# Reshaping an antibody interface against ThiS

We begin with an antibody Fv sitting against the bacterial sulfur carrier protein ThiS, its heavy chain across a strand near the target's C-terminus and its light chain beside a neighboring loop.

The target sequence: MKLTINGKEREVHSSSTVTELVKELAINAPNIAVALNSQVIPKSKYPETSVKEGDQIEIVHAVGGGV

The starting design: VH: QVQLVQSGAEVKKPGASVKVSCKAFGYNLLSGELHWVRQAPGQGLEWVGWIAMRLGLTNYAQKFQGRVTMTRDTSISTAYMELSRLRSDDTAVYYCARFPIDEGTLDIWGQGTMVTVSS VL: DIQMTQSPSSVSASVGDRVTIACRASESISNNLNWYQQRPGKAPQLLIYAASTLHSGVPSRFSGSGSGTDFTLTINSLQPEDFATYYCQQGYTGPLTFGGGTKLEIK

Computed backbone of the complex, before any changes:
Amino acid sequence: MKLTINGKEREVHSSSTVTELVKELAINAPNIAVALNSQVIPKSKYPETSVKEGDQIEIVHAVGGGV
Amino acid sequence: QVQLVQSGAEVKKPGASVKVSCKAFGYNLLSGELHWVRQAPGQGLEWVGWIAMRLGLTNYAQKFQGRVTMTRDTSISTAYMELSRLRSDDTAVYYCARFPIDEGTLDIWGQGTMVTVSS
Amino acid sequence: DIQMTQSPSSVSASVGDRVTIACRASESISNNLNWYQQRPGKAPQLLIYAASTLHSGVPSRFSGSGSGTDFTLTINSLQPEDFATYYCQQGYTGPLTFGGGTKLEIK
């Protein structure tokens, strides 16, 4: 499927959830924030949040260094 | 092609503020992290902070907390860095640079903005 | 914060030489280490990302290696245009941090 990730169109092949997407992208950073179509997704919801064709994904470093 | 174009050089007195702009051409700045990095004359690169362009989240290096504000206007694909209470040691070239975390690089840099702080 | 230590701070070399520049992270950054070239009066330019992957258009005489904490940039057969300052940078955690730079000068 094709997604827009941080403003760039990307082809993804083995992802149907946010959890699987982060793994497929091999993002090499320990703490991130993810938004799906401008809505921030809590980390606890990654396994149950679906991604679909044409979705817009924002991935950034987590802010504030979280505790 | 994709470019980041920054505002022109500035000369300021100690105690003043400066606001540097960074406009994207051929690239949508509505997404991802935009970083600000400075370089004092003859010195290395120093990270100032970033702004998440779509989300509006910011993170600043400790030494700039309370003096720096990063903003954006997504309608014109432009980011801003404002530095207040300027000191002579804030004299530097200030760069904006795109950082797509999914690619992990500062892959596109602005041309730099020289800010000179002199009494 | 992850500190990046780069060595040497400067090196003098001749056209045709092989040069090696080291970068060490204060804690593991996996392979999230980038190298930048900066010519005098210019913005830095991406050279190598993910420790060893050449950015588009970068000549094959540049190579990078390492993972974890210890990384190396190698320039084989130096050319006149390679005399510049080189920076390593980790993209693993915010705040992003740079090495102190290595100035490569013509002998």

All the structures and binding outcomes here are computed predictions, and none comes from an experiment. Residues are numbered sequentially along each chain, not by an antibody scheme.

Heavy Glu33, Trp50, Phe99 and Ile101 gather around target His61, and the backbone of light Gly91 hydrogen-bonds to it. On the same strand, target Glu58 meets heavy Ser31, Gly32 and Arg54. Heavy Asp102 and Glu103 form salt bridges with target Arg10 and Lys8, while light Ser30, Asn31, Asn32 and Tyr92 hold the loop at target Asn28. This design is our first lead.

## Heavy L55Y and I101F

We first turn two aliphatic side chains aromatic. Heavy Leu55 rests on target Ala35, and heavy Ile101 lies against target Ile27, Ile59, Val60 and His61.

The modelled interface deteriorates sharply, and the antibody can no longer be placed reliably. One or both rings are probably too bulky for the space.

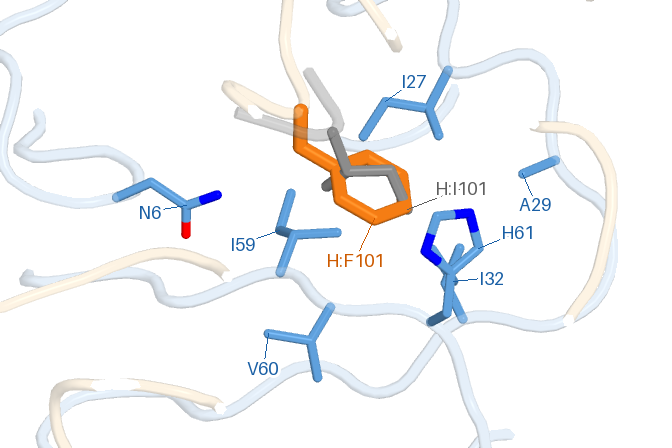
Heavy I101F near target Ile27, Ile59, Val60 and His61, with the old side chain gray, the new one orange and target residues blue. Only one of the repeated predictions is pictured each time, with dashes for its possible hydrogen bonds; only those that persist from model to model count as bonds in the text.

## Heavy I101S and light S30N

Now heavy Ile101 shrinks to serine on that hydrophobic patch, and light Ser30, which hydrogen-bonds to target Asn28, becomes asparagine.

This variant is predicted to diminish binding greatly. No dependable pose emerges. Lost nonpolar contact is a plausible cause, though the light change may contribute.

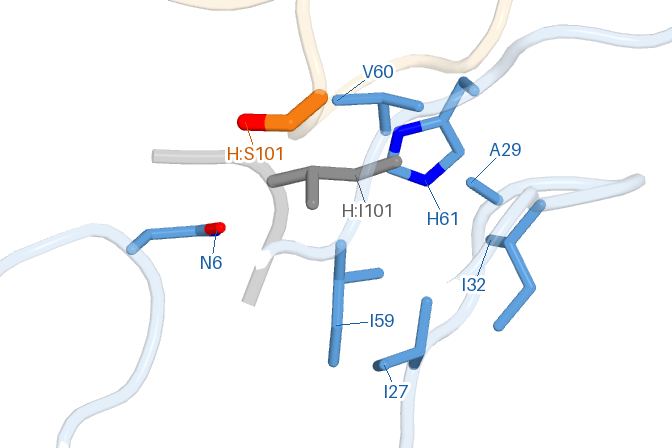
Heavy I101S beside target Ile27, Ile59, Val60 and His61.

## Heavy F99L and light G91S

Both changes border target His61, which heavy Phe99 leans against and light Gly91 engages through its backbone.

The pair is computed to be strongly unfavorable, so we keep the starting design. The fit around the histidine may be disturbed, but without a trustworthy pose we cannot see how.

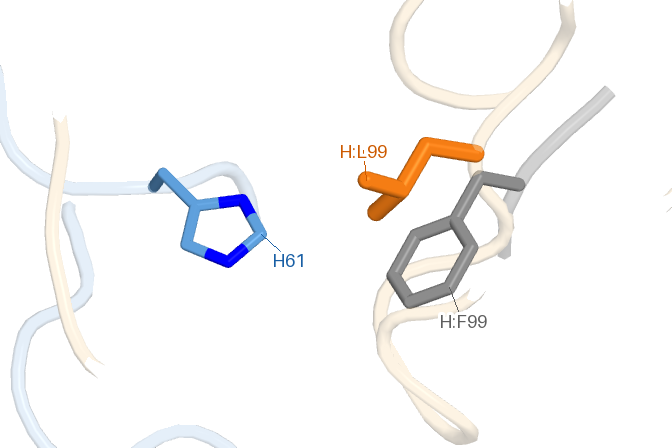
Heavy F99L next to target His61.

## Heavy S31G and light G91S

The same light change gets a different partner. Heavy Ser31 touches target Asn6 and hydrogen-bonds to target Glu58 and the Gly7 backbone.

The modelled interface improves, and this variant becomes the current lead. Both new residues only graze the target, and heavy Arg54, Asp102 and Glu103 lose polar links to target Glu58, Asn6 and Lys8, respectively. The contacts do not explain the gain.

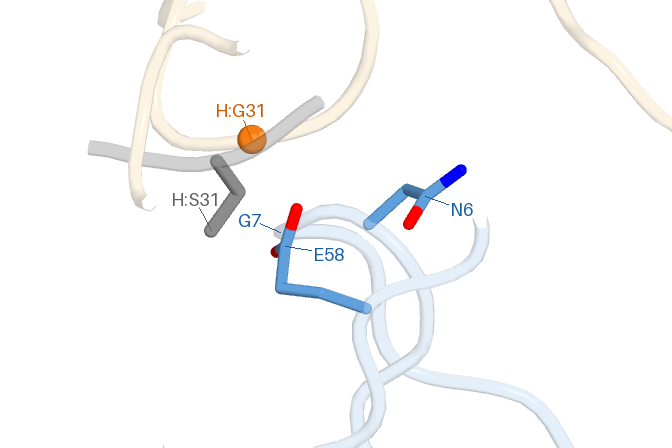
Heavy S31G with target Asn6, Gly7 and Glu58.

## Heavy G31L and A52V

Two small residues grow. Heavy Gly31 skims target Asn6, Gly7 and Glu58, and heavy Ala52 just reaches target Val60.

These changes are expected to hurt badly, and we carry neither forward. The antibody finds no settled position, which suggests that at least one site lacks room for a branched side chain.

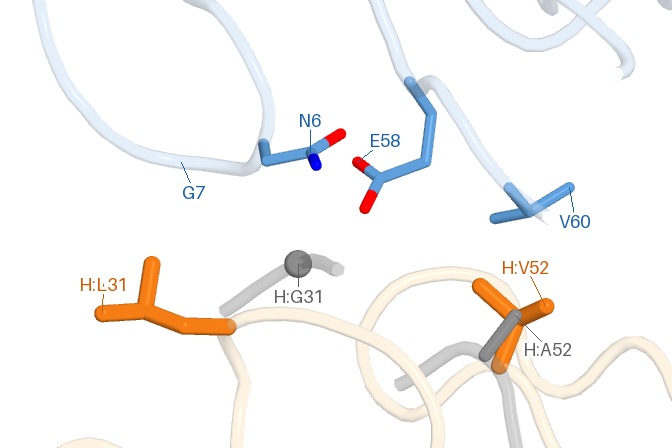
Heavy G31L and A52V near target Asn6, Gly7, Glu58 and Val60.

## Heavy R54H and light S91N

In the current lead, heavy Arg54 hydrogen-bonds to target Gln56 and lies along Glu58, while light Ser91 brushes target His61.

Predicted binding diminishes steeply. The antibody shifts: heavy His54 still contacts target Glu58, adding a backbone hydrogen bond, but light Asn91 has no lasting partner. Light Asn31 and Tyr92 also lose their holds on target Asn28 and Pro30. A loosened light chain may be the cost, although either change could be responsible.

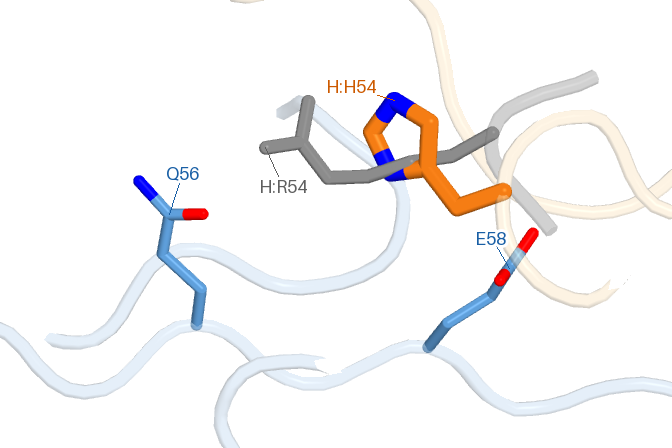
Heavy R54H alongside target Qln56 and Glu58.

## Heavy F99L

Here we see the change at heavy Phe99 alone, with leucine replacing the ring against target His61.

It is computed to be unfavorable, and the current lead stands. Leucine still reaches the histidine. Target Asn28 gains a backbone hydrogen bond with heavy Asp102 but loses its bond to light Asn31. A flat aromatic face likely suits the histidine ring better than a branched chain does.

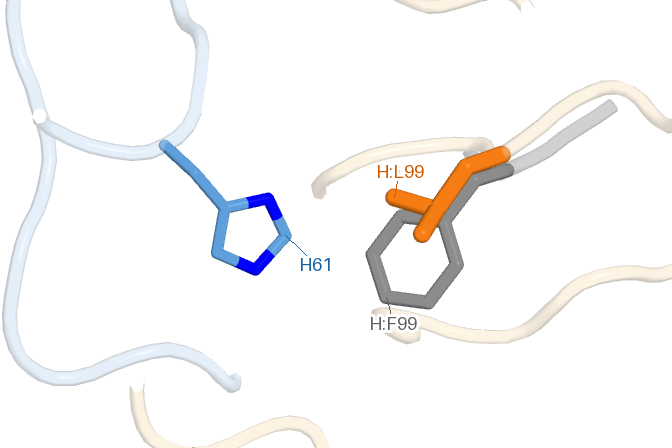
Heavy F99L and target His61.

## Heavy P100L and D102I

Heavy Pro100 has no persistent contact with the target. Heavy Asp102 makes a salt bridge to target Arg10, which isoleucine cannot form.

The variant is predicted to boost binding and becomes the current lead. Heavy Ile102 nestles against target Arg10, Leu25 and Ile27, and heavy Arg54 regains its salt bridge to target Glu58. Nonpolar contact may be worth more here than a charge pair that competes with water. Heavy Leu100 stays off the target but could reshape the loop, so the credit belongs to the pair.

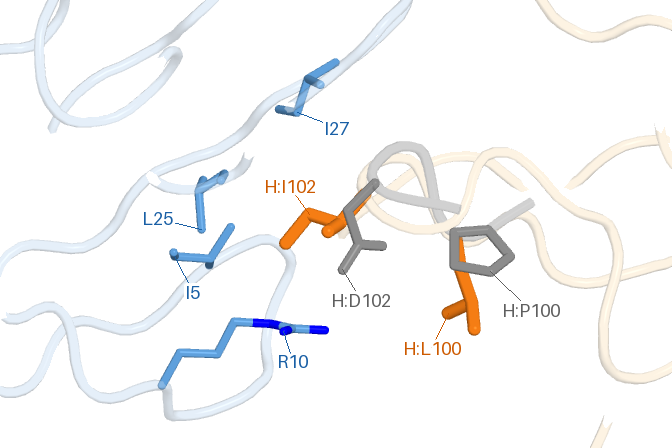
Heavy D102I and P100L with target Ile5, Arg10, Leu25 and Ile27.

## Heavy R54K

This change keeps the positive charge. Heavy Arg54 lies against target Gln56 and Glu58, with a hydrogen bond to the first and a salt bridge to the second.

Predicted binding is essentially unchanged, and arginine stays. Lysine retains the hydrogen bond and touches target Glu58 without the salt bridge, so that bridge appears to contribute little.

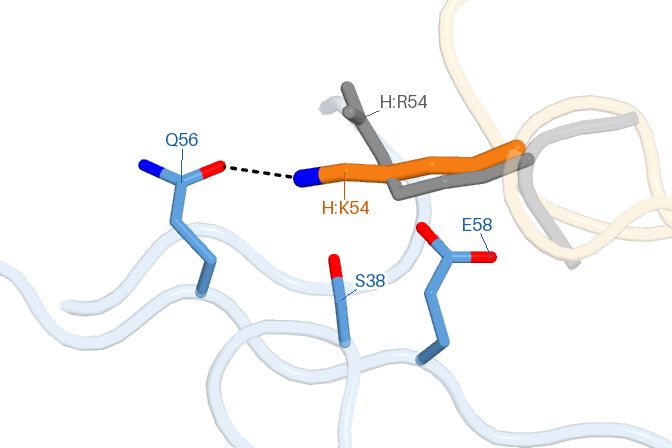
Heavy R54K near target Ser38, Gln56 and Glu58.

## Heavy G31Y and N59F

Aromatic rings replace heavy Gly31, in faint contact with target Asn6, Gly7 and Glu58, and heavy Asn59, which has no regular target partner.

The modelled interface deteriorates severely. The tyrosine presses on those same target residues, while the phenylalanine finds no stable contact. Heavy Trp50 loses target Val60, and heavy Arg54 trades target Gln56 for Ser38. As with leucine earlier, bulk at heavy position 31 may displace its neighbors, though neither variant isolates it.

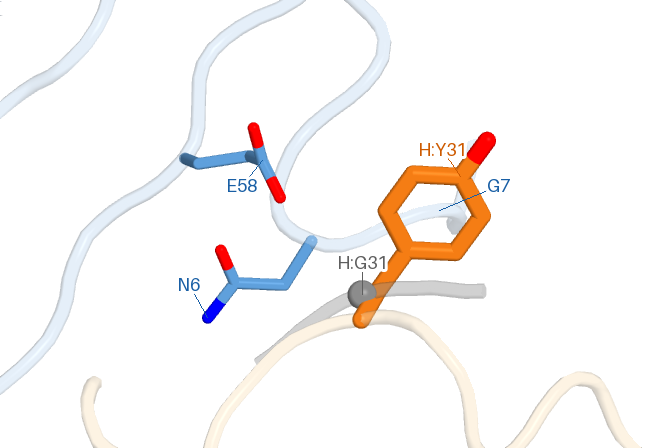
Heavy G31Y beside target Asn6, Gly7 and Glu58.

## Heavy F99T and I101Y

Back at the center, heavy Phe99 meets target His61, and heavy Ile101 covers target Ile59, Val60 and His61.

Replacing both is expected to hurt greatly. Neither new residue keeps a hold on the target, and the antibody moves, separating heavy Ile102 from target Arg10. New contacts with target Ala29, Asn31 and Val63 do not compensate. Threonine is probably too short for its site, and tyrosine too large.

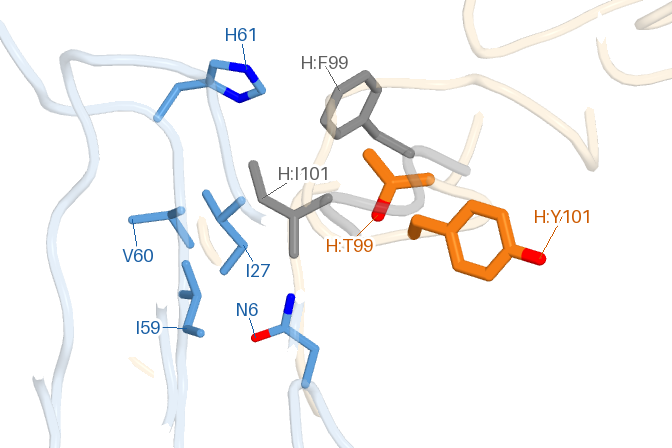
Heavy I101Y and F99T with target Ile27, Ile59, Val60 and His61.

## Light P95N

Light Pro95 sits in the third light-chain binding loop, without any sustained target contact.

Asparagine here is computed to be favorable, and we carry it into the current lead. It makes no lasting contact either, but the backbone of light Thr93 now hydrogen-bonds to target His61, and light Tyr92 reaches target Ala29. Heavy Arg54 lets go of target Gln56. The benefit seems indirect: removing proline's backbone constraint may let the loop settle against the target.

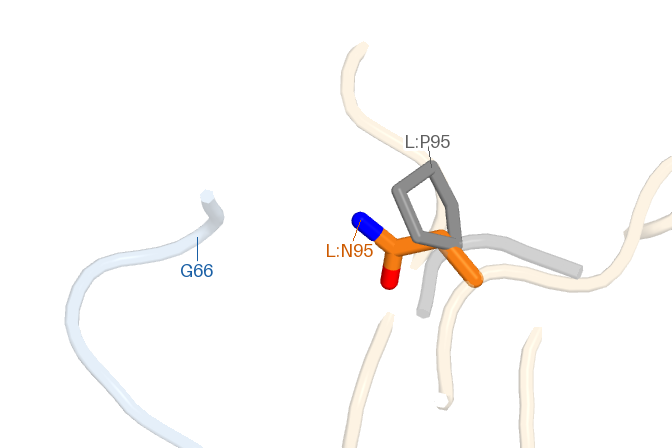
Light P95N shown with target Gly66.

## Heavy N28Q and R54H

Heavy Asn28 does not consistently touch the target, while heavy Arg54 lies against target Glu58 and pairs with its charge.

The modelled interface is about as good as before, so the current lead stays. Heavy His54 hydrogen-bonds to target Ser38 and Gln56 and, through its backbone, to Glu58, perhaps offsetting the lost salt bridge. This tolerance points to light S91N as the likelier problem in the earlier histidine variant, although the surrounding design has changed.

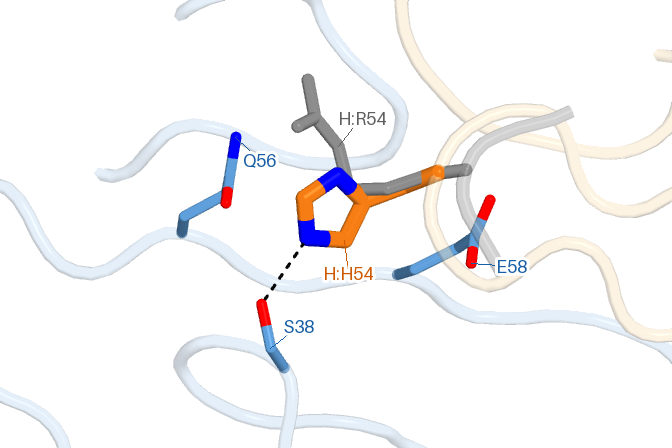
Heavy R54H among target Ser38, Gln56 and Glu58.

## Heavy E33W and light T93S

Heavy Glu33 sits against target Val60 and His61, hydrogen-bonding to both the backbone and side chain of the histidine. Light Thr93 bonds to that histidine through its own backbone.

The variant is predicted to diminish binding drastically and yields no credible pose. Serine could preserve a backbone bond, so suspicion falls on tryptophan, which is bulky and cannot accept hydrogen bonds as a carboxylate does.

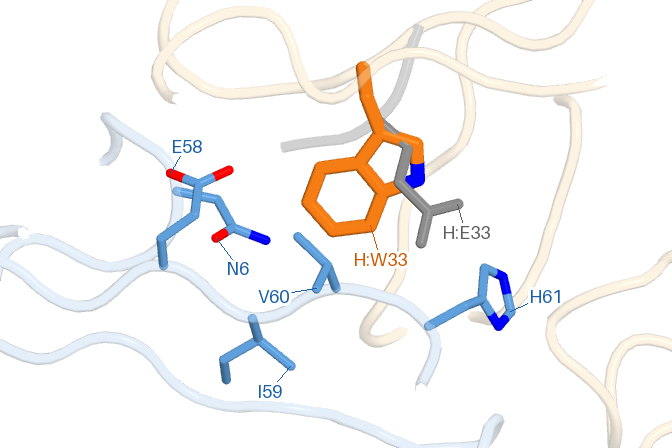
Heavy E33W near target Glu58, Ile59, Val60 and His61.

## Heavy G32S and light N31S

The backbone of heavy Gly32 hydrogen-bonds to target Glu58, and light Asn31 hydrogen-bonds to target Asn28.

These two serines are computed to be highly unfavorable. Both bonds disappear, as does the bond from light Ser30 to target Asn28, and nonpolar contacts rearrange around target Val60. Glycine may permit a close approach that serine obstructs, while the light-chain serine may be too short to reach. We cannot separate the two effects.

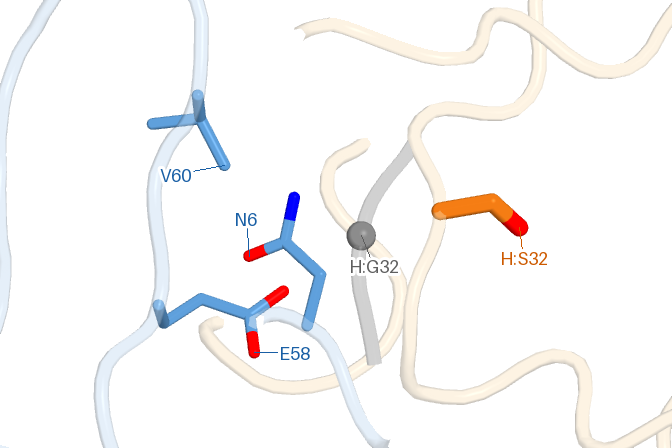
Heavy G32S with target Asn6, Glu58 and Val60.

## Heavy E33N and light N31F

Heavy Glu33, which grips the backbone and ring of target His61, becomes shorter and neutral. Light Asn31, a hydrogen-bond partner of target Asn28, becomes aromatic.

The modelled interface deteriorates greatly, and neither change is kept. In a shifted pose, heavy Asn33 retains the bond to the backbone of target His61 but loses the one to its ring, even as heavy His35 gains a bond to that residue. Light Phe31 merely rests against target Asn28, and light Ser30 loses its bond there. Both sites seem to need well-placed polar groups, though their shares of the loss are unknown.

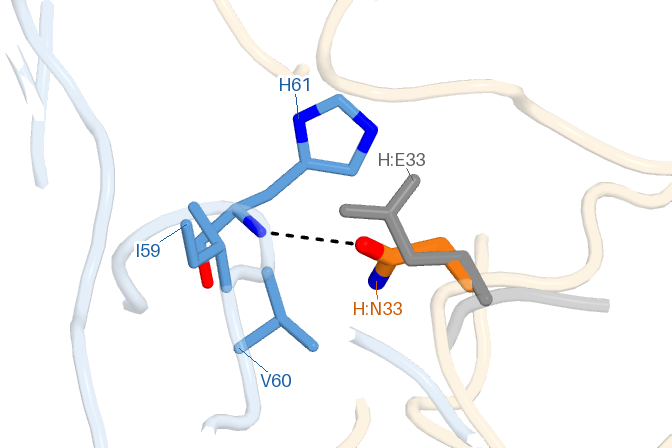
Heavy E33N beside target Ile59, Val60 and His61.

## Heavy S31G, P100L and D102I with light G91S and P95N

The best design overall is the one completed by light P95N. It carries these five changes and is predicted to bind far better than the start, with a confidently modelled interface.

Its sequence: VH: QVQLVQSGAEVKKPGASVKVSCKAFGYNLLGGELHWVRQAPGQGLEWVGWIAMRLGLTNYAQKFQGRVTMTRDTSISTAYMELSRLRSDDTAVYYCARFLIIEGTLDIWGQGTMVTVSS VL: DIQMTQSPSSVSASVGDRVTIACRASESISNNLNWYQQRPGKAPQLLIYAASTLHSGVPSRFSGSGSGTDFTLTINSLQPEDFATYYCQQSYTGNLTFGGGTKLEIK

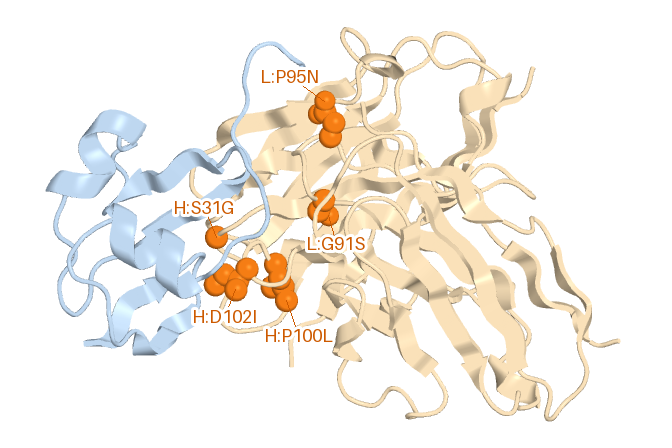
The whole final complex, with the target pale blue, the binder pale orange and side chains that differ from the start as orange spheres.

So what does ThiS want from a binder? The predictions favor a close fit around target His61: a carboxylate at heavy 33, an aromatic ring at heavy 99, a medium-sized aliphatic side chain at heavy 101, and backbone hydrogen bonds from light Ser91 and Thr93. Heavy Trp50, never varied, covers the same strand. To either side, they favor heavy Gly32 against target Glu58 and compact polar residues at light 30 to 32 around target Asn28, with light Tyr92 alongside.

They also favor hydrophobic heavy Ile102 near target Arg10 and Leu25, together with heavy Leu100, and asparagine over proline at light 95. Heavy 54 is more forgiving, with arginine, lysine and histidine all able to serve.

What they advise against, mostly on the evidence of paired changes, is bulk at heavy 31 to 33, an aromatic or small polar residue at heavy 101, loss of the ring at heavy 99, and disruption of the hydrogen bonds to target His61 and Asn28.